Mutating an antibody against a bacterial BolA protein

The target was a bacterial BolA family transcriptional regulator, possibly a single domain of it: MDPEEIKRRIEEAIPDCTASIVDTGGGNHFQATVVSKHFEGKTMVEQHRMVYEALRSSLADETIHAMALQTFTPKDYEKRQ

The starting antibody Fv, with its heavy (H:) and light (L:) chains each numbered sequentially, was: VH: QVQLVQSGAEVKKPGSSVKVSCKASGYKLSEHSLHWVRQAPGQGLEWIGWILPDLGFTEYNEKFKGKATITADESTNTAYMELSSLRSEDTAVYYCARMSDSTGYDYWGQGTLVTVSS VL: DIQMTQSPSTLSASVGDRVTITCRSSQSLTSDDGKSFLEWYQQKPGKAPKLLIYKGSTLQSGVPARFSGSGSGTEFTLTISSLQPDDFATYYCFQLYNFPLTFGQGTKVEVK

Backbone model:
Amino acid sequence: MDPEEIKRRIEEAIPDCTASIVDTGGGNHFQATVVSKHFEGKTMVEQHRMVYEALRSSLADETIHAMALQTFTPKDYEKRQ
Amino acid sequence: QVQLVQSGAEVKKPGSSVKVSCKASGYKLSEHSLHWVRQAPGQGLEWIGWILPDLGFTEYNEKFKGKATITADESTNTAYMELSSLRSEDTAVYYCARMSDSTGYDYWGQGTLVTVSS
Amino acid sequence: DIQMTQSPSTLSASVGDRVTITCRSSQSLTSDDGKSFLEWYQQKPGKAPKLLIYKGSTLQSGVPARFSGSGSGTEFTLTISSLQPDDFATYYCFQLYNFPLTFGQGTKVEVK
């Protein structure tokens, strides 16, 4: 699956979102970093569920076989740097 | 009535593996994340990891990567955790627990004692 | 990892006492919107933990009103206003701000 398509699906589903997607192998293993202010007030579990829900069809048909996911609010992302 | 029922206690030798089950009733397993938490004898609680049962996606505490494997079977409404290469320090009670979107762990299994000894 | 430190580790008390347990985290558990990702659990010997308080101060359904939670940022408190015989147990704080999810080491409340 094209990383740009994964990026578009996440950014369409999650408001004010910036997603960075890297193919880590075979076009079905990815690393993802997702930043959105709409993660504010949500637990890490809730944030990851929002991302996985945006990708449900690609996860169900195994177009995405594996994903290493990190999520941040913009504030938390800035602290990381 | 929501209930999580775990498989019975296990006594294992070092180097073997064990698979603990957690059967849900009163809700569809796919509706909530399901987590595993352990408690060694006389010790506190440690988070192992979680699964989104309908997607099979898992994430682990780094401490348990390579040790624990969490799976789910929607057709039987049951989650599983397998522990590999058992050592004496893996002796603990292992709990499954569901996490509600608006609260924390609102329902827990009764716990499964896994004892690892020669 | 977010470290969670409870004090005291053990507390001796009598029925009717006001009991206070403190939990400190190595980083803030409170988001900019004021929500705190901190929970309190009660555990009795041989039983699974039971959720008492979520979001720092919200009482779980079915939990007696003598339990309350307060605090924000890096310091949180569980209070039992008048200890009852059913309240002798071990109490854990728990954070859901970041992975790995972590518990405090526990506070045992025992009979004086």

All the structures and effects described here are a structural model's predictions, plausible but never checked by experiment.

We began with L:p.Tyr97Arg, in CDR-L3, and predicted affinity increased. The tyrosine had made a hydrogen bond to the target's Asp76, and the arginine formed a salt bridge with that same residue. A positive side chain is a natural partner for a carboxylate, so the gain probably came from adding charge attraction to an existing polar contact. This design became the incumbent, the best so far and the basis for further mutations.

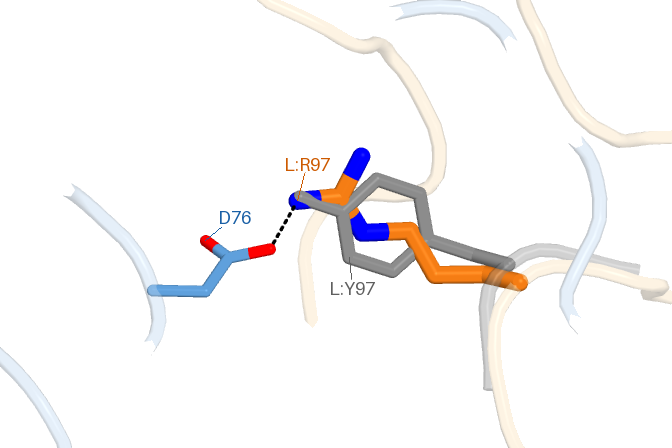
L:p.Tyr97Arg beside Asp76, with the old side chain in gray, the new one in orange and target residues in blue. These views use one predicted model apiece and draw its polar contacts as dashes; the text counts only contacts that most of the models share.

Round two brought L:p.Asp32Tyr, in CDR-L1, which left predicted affinity about where it was. The aspartate had formed a salt bridge with the target's Lys75, but it also sat close to the negative Glu40. Tyrosine removed both the attraction and the repulsion, and added a hydrogen bond to the target's Lys79. It still lay against Glu40 and Lys75, and the backbone hydrogen bond to Glu40 survived. The gains and losses may simply have cancelled. We kept the aspartate.

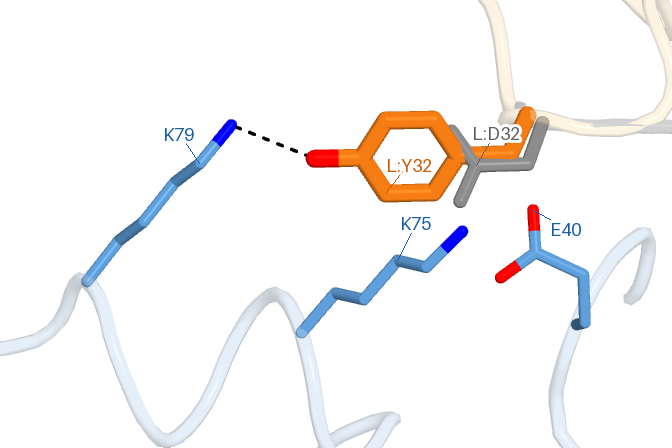
L:p.Asp32Tyr with the target's Glu40, Lys75 and Lys79.

Back in CDR-L3, L:p.Leu96Asn produced no clear change in predicted affinity. The leucine had rested against the target's Thr43 while its backbone made a hydrogen bond to the backbone of Met44. Asparagine, similar in size but polar, kept the Thr43 contact and lost the hydrogen bond. Why that loss cost so little is not evident from the contacts. The incumbent stood.

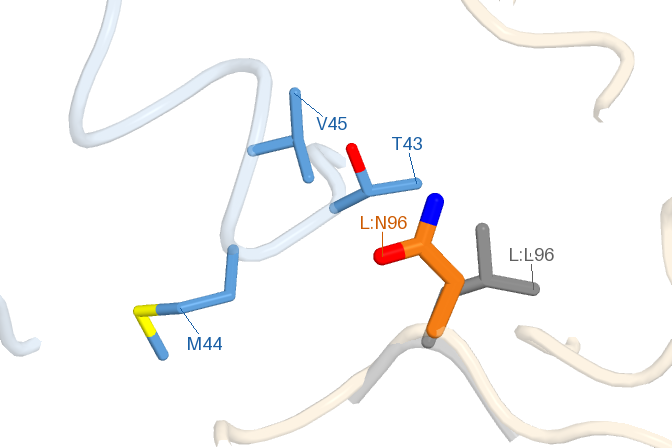
L:p.Leu96Asn with the target's Thr43, Met44 and Val45.

In round four the mutation was H:p.Ser33Ala, in CDR-H1, and predicted affinity was lower. The serine had only grazed the target's Val45 and Arg49, and the alanine retained just a faint contact with Arg49. So small a difference hardly accounts for the result. Perhaps the hydroxyl helped hold the loop in shape, but that is a guess. The serine stayed.

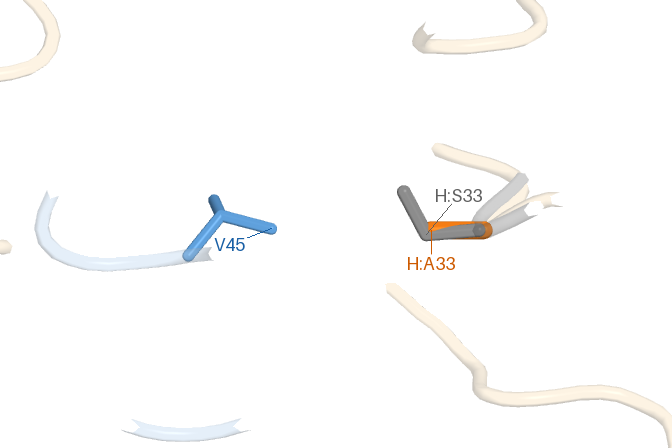
H:p.Ser33Ala near the target's Val45.

Next came L:p.Asp33Glu, in CDR-L1, with predicted affinity essentially unchanged. The aspartate had made a backbone hydrogen bond to the target's Glu40 while holding its own negative charge close to that residue. The longer glutamate still touched Glu40, but both the hydrogen bond and the close approach of like charges disappeared. This looked like another even trade, and it was not carried forward.

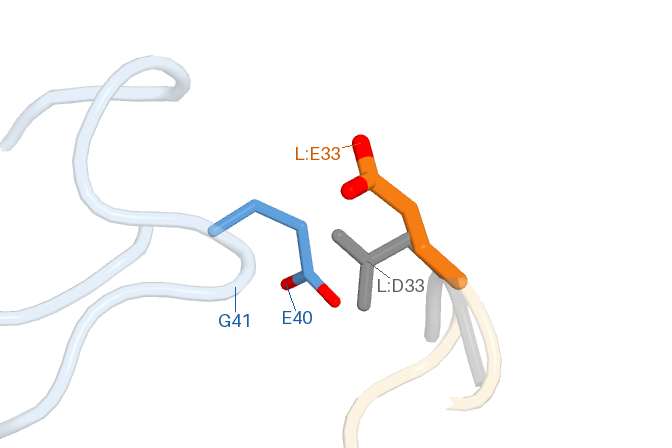
L:p.Asp33Glu with the target's Glu40 and Gly41.

Predicted affinity decreased with H:p.Phe57Tyr, the CDR-H2 mutation of round six. The phenylalanine had lain against a largely hydrophobic patch formed by the target's Tyr52, Leu59 and Met67. Tyrosine stayed against Tyr52 and Leu59, and made hydrogen bonds to Tyr52 and to the backbone of Met67, although it no longer nestled against that methionine. New hydrogen bonds can look attractive, but a hydroxyl needs room and must give up water to make them. Here they apparently did not repay those costs, and the incumbent remained.

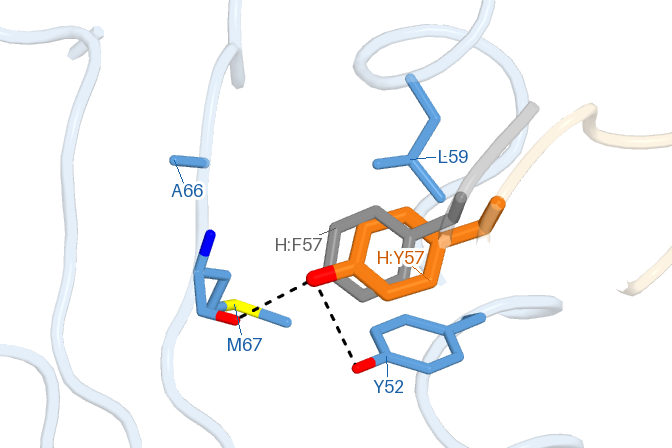
H:p.Phe57Tyr with the target's Tyr52, Leu59, Ala66 and Met67.

Round seven was L:p.Asn98Ala, in CDR-L3, and predicted affinity held steady. Asparagine and alanine alike made only glancing contact with the target's Met44. The amide seemed to contribute little to the interface, so removing it had little effect. We left the asparagine in place.

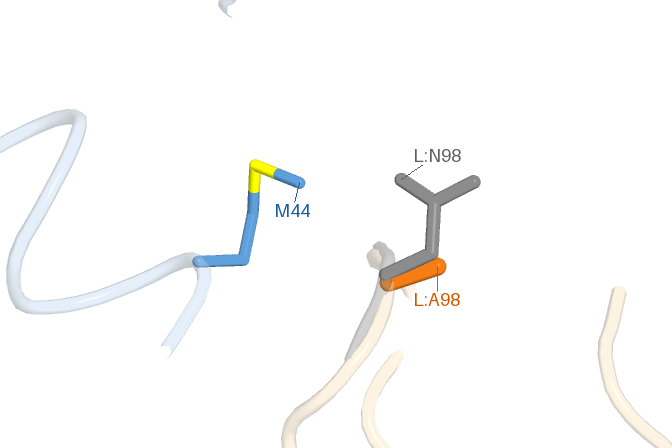
L:p.Asn98Ala near the target's Met44.

With H:p.Ser102Asp, in CDR-H3, predicted affinity was much the same as the incumbent's. The serine had been at the fringe of the target's Glu46, and so was the aspartate. You might expect two acids to repel, but they were presumably too loosely associated for that to matter. Elsewhere, H:Leu55 lost contact with the target's Leu59, without an evident penalty. The mutation was set aside.

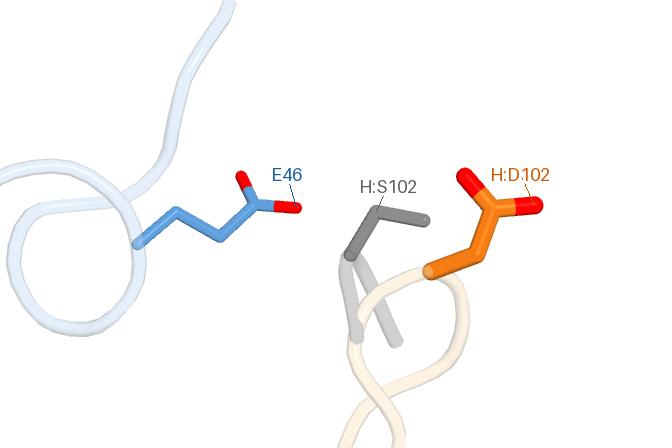
H:p.Ser102Asp near the target's Glu46.

Round nine introduced H:p.His35Phe, in CDR-H1, and predicted affinity decreased sharply. The histidine had only brushed the target's Val45. Phenylalanine made fuller contact with it, while H:Leu55 came away from the target's Tyr52. An aromatic ring against a valine sounds favorable, and these contacts alone do not explain so large a drop. This position usually points into the junction between the antibody's variable domains, so a bulkier ring without hydrogen-bonding atoms may have disturbed the support for the binding loops. The histidine was retained.

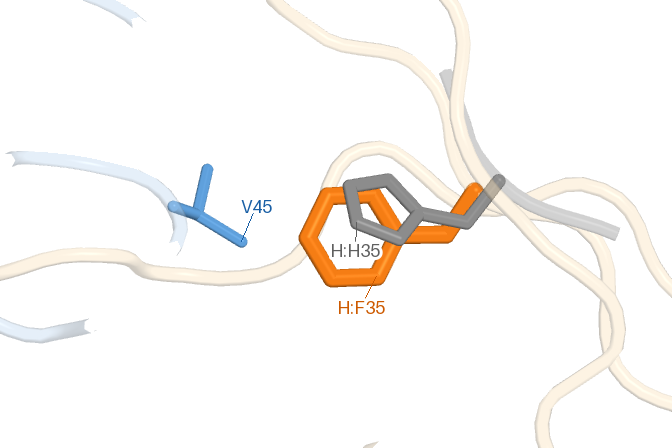
H:p.His35Phe beside the target's Val45.

We then had H:p.Leu52Val, in CDR-H2, which made no appreciable difference to predicted affinity. Leucine had reached both Arg49 and Tyr52 on the target, whereas the shorter valine reached only Tyr52. That suggests the contact with Arg49 was dispensable, at least while a hydrophobic side chain still met the tyrosine ring. The incumbent kept its leucine.

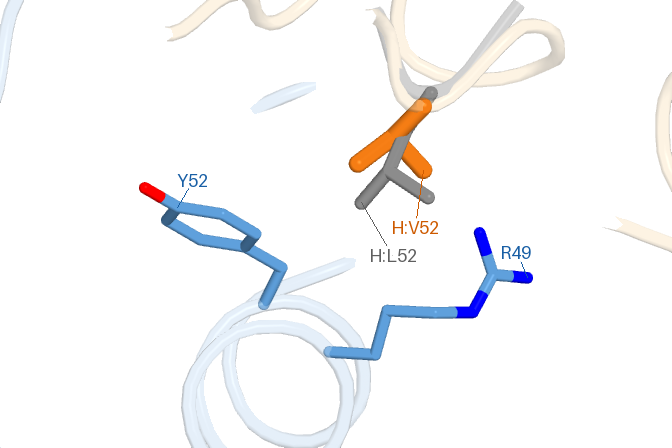
H:p.Leu52Val with the target's Arg49 and Tyr52.

In round eleven, L:p.Asn98Trp gave a predicted affinity level with the incumbent's. Where the asparagine had skimmed the target's Met44, the large indole leaned against Asp76, and H:Leu55 lost its contact with Leu59. A mostly nonpolar ring has little to offer a carboxylate. Since alanine had also been neutral here, this CDR-L3 position appeared tolerant of very different sizes. Again the asparagine stayed.

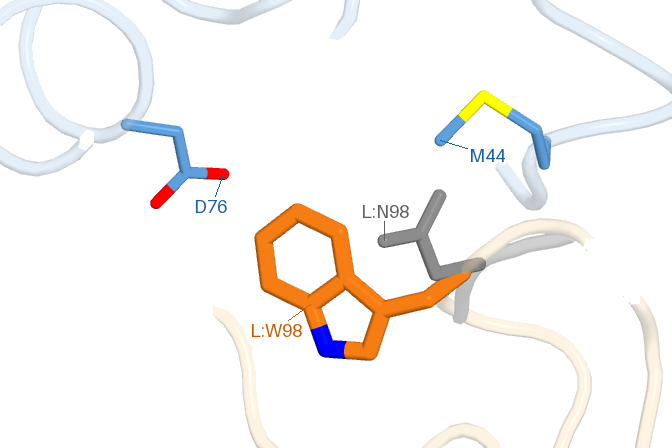
L:p.Asn98Trp with the target's Met44 and Asp76.

For H:p.Phe57Leu, in round twelve, predicted affinity was neither clearly higher nor lower. Leucine preserved the phenylalanine's contacts with the target's Tyr52 and Leu59 but gave up Met67. Its neighbors H:Trp50 and H:Leu55 also lost contact with Tyr52. Evidently the patch could be served about as well by an aliphatic side chain as by an aromatic ring. The incumbent was unchanged.

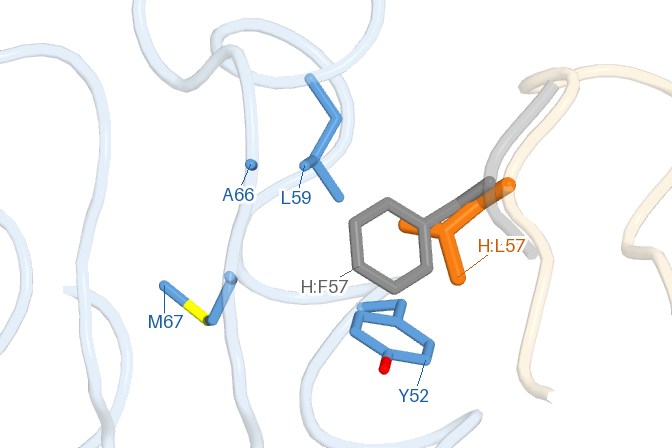
H:p.Phe57Leu with the target's Tyr52, Leu59, Ala66 and Met67.

Nearby in CDR-H2, H:p.Asp54Trp also left predicted affinity roughly unchanged. The aspartate had formed a salt bridge with the target's Arg56, at the price of lying near the negative Glu53. Tryptophan gave up both interactions, settled against Arg49 and Glu53, and made a hydrogen bond to Glu53. Meanwhile H:Trp50 parted from Tyr52, and H:Leu55 from Leu59. Very different chemistry seems to have reached a similar balance, and we kept the aspartate.

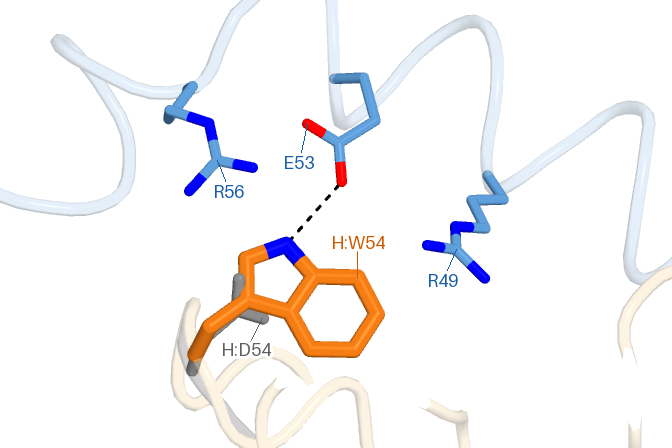
H:p.Asp54Trp with the target's Arg49, Glu53 and Arg56.

Round fourteen was H:p.Phe57Val, and predicted affinity was higher. Like leucine, valine kept the contacts with the target's Tyr52 and Leu59 and dropped the one with Met67. H:Trp50 lost contact with Tyr52, and H:Leu55 with Leu59, so the gain did not come from touching more of the target.

Consider the series: tyrosine was lower than phenylalanine in predicted affinity, leucine was level and valine was higher. One reading is that this site suited a compact, nonpolar side chain, with valine's branching near the backbone perhaps steadying the local structure. The contacts at position 57 do not themselves separate valine from leucine. H:Val57 joined L:Arg97 in the new incumbent.

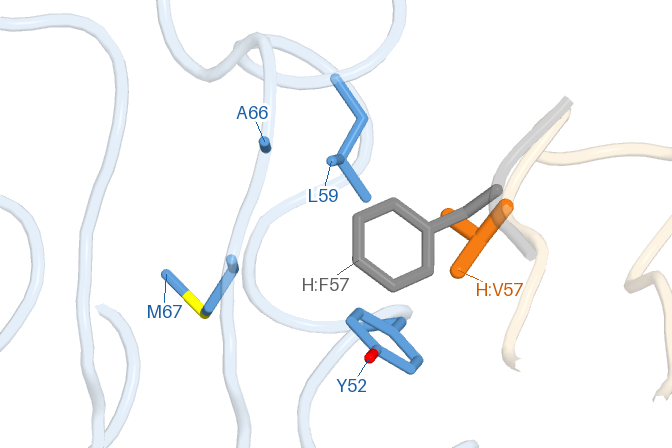
H:p.Phe57Val with the target's Tyr52, Leu59, Ala66 and Met67.

On that background, H:p.Glu31Asp, in CDR-H1, had no real effect on predicted affinity. The glutamate had been only marginally in touch with the target's Arg49, and the shorter aspartate had no consistent contact with the target at all. There was apparently little here to lose. The glutamate remained.

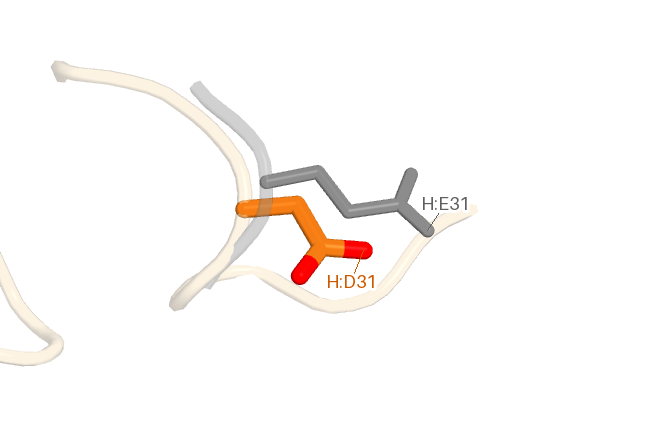
H:p.Glu31Asp, with no target residue close enough to be drawn.

Round sixteen made the mutation L:p.Phe37Leu, in CDR-L1, and predicted affinity increased. The phenylalanine had lain along the target loop formed by Gly41, Lys42 and Thr43. Leucine kept Lys42 and Thr43 and released Gly41, and L:Asp33 no longer held its charge close to the target's Glu40. The smaller side chain may have let the two loops settle together with less repulsion. That cannot be the whole explanation with any certainty, since relieving the same repulsion in round five had brought no net gain. This design became the incumbent.

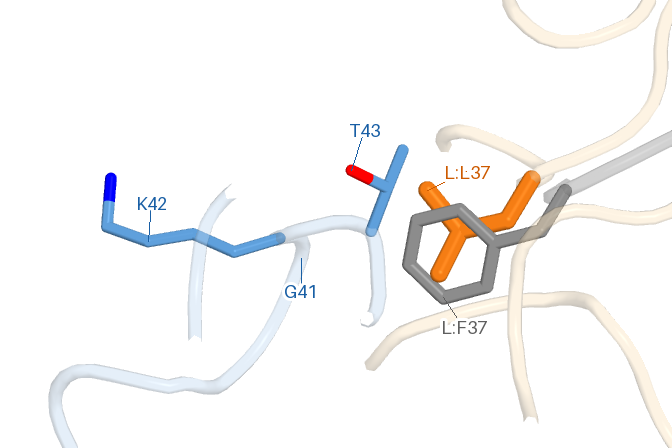
L:p.Phe37Leu with the target's Gly41, Lys42 and Thr43.

With L:p.Arg97Lys, predicted affinity stayed about the same. Lysine formed a salt bridge with the target's Asp76, just as arginine had. Together with the first round, this suggested that the positive charge mattered more than the particular group carrying it. The incumbent kept its arginine.

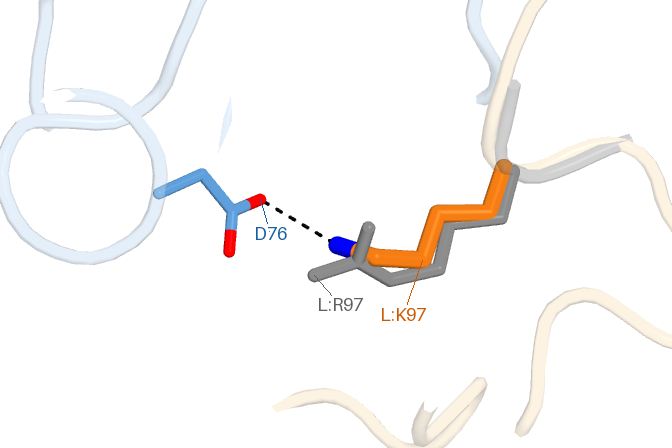
L:p.Arg97Lys beside the target's Asp76.

The best design overall was therefore L:p.Tyr97Arg + H:p.Phe57Val + L:p.Phe37Leu. Its predicted affinity was much higher than that of the starting antibody, and its interface was modelled with confidence.

Its sequence was: VH: QVQLVQSGAEVKKPGSSVKVSCKASGYKLSEHSLHWVRQAPGQGLEWIGWILPDLGVTEYNEKFKGKATITADESTNTAYMELSSLRSEDTAVYYCARMSDSTGYDYWGQGTLVTVSS VL: DIQMTQSPSTLSASVGDRVTITCRSSQSLTSDDGKSLLEWYQQKPGKAPKLLIYKGSTLQSGVPARFSGSGSGTEFTLTISSLQPDDFATYYCFQLRNFPLTFGQGTKVEVK

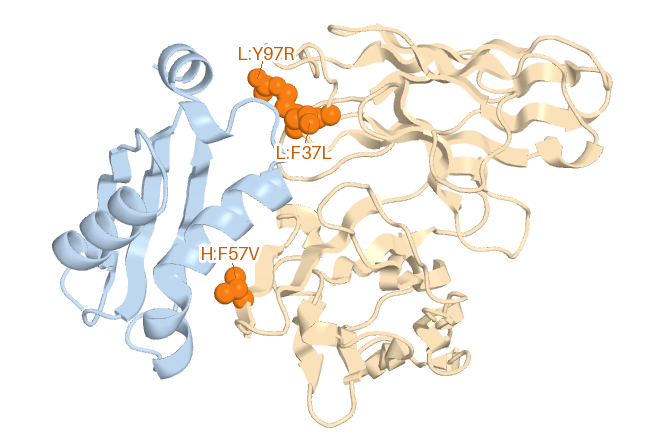
The whole final complex, with the target in pale blue, the antibody in pale orange and the side chains that differ from the start as orange spheres.

So what did this target want from a binder? The predictions favored hydrophobic cover for its helical face: H:Trp50, H:Met99 and L:Phe99 around Val45, and H:Leu52, H:Leu55 and H:Val57 around Tyr52, with the valine also reaching Leu59. Polar contacts accompanied these, with H:Glu59 hydrogen-bonded to His48 and Tyr52, and H:Asp54 paired with Arg56, although tryptophan was tolerated in place of that aspartate. Of this group, H:Trp50, H:Leu55, H:Glu59, H:Met99 and L:Phe99 were never mutated, so their importance rested on modelled contacts alone. Along the target's stretch from Glu40 to Met44, L:Asp32 and L:Leu96 supplied backbone hydrogen bonds, though both could be replaced without a clear cost.

The clearest predicted preferences were for a positive side chain at L:97 facing Asp76, a small nonpolar one at H:57, and leucine over phenylalanine at L:37 against Lys42 and Thr43. The predictions argued against tyrosine at H:57, against removing the hydroxyl of H:Ser33, and most strongly against phenylalanine in place of H:His35. On this surface they favored matched charge and a compact fit, while added bulk or extra hydrogen bonds were no guarantee of higher predicted affinity.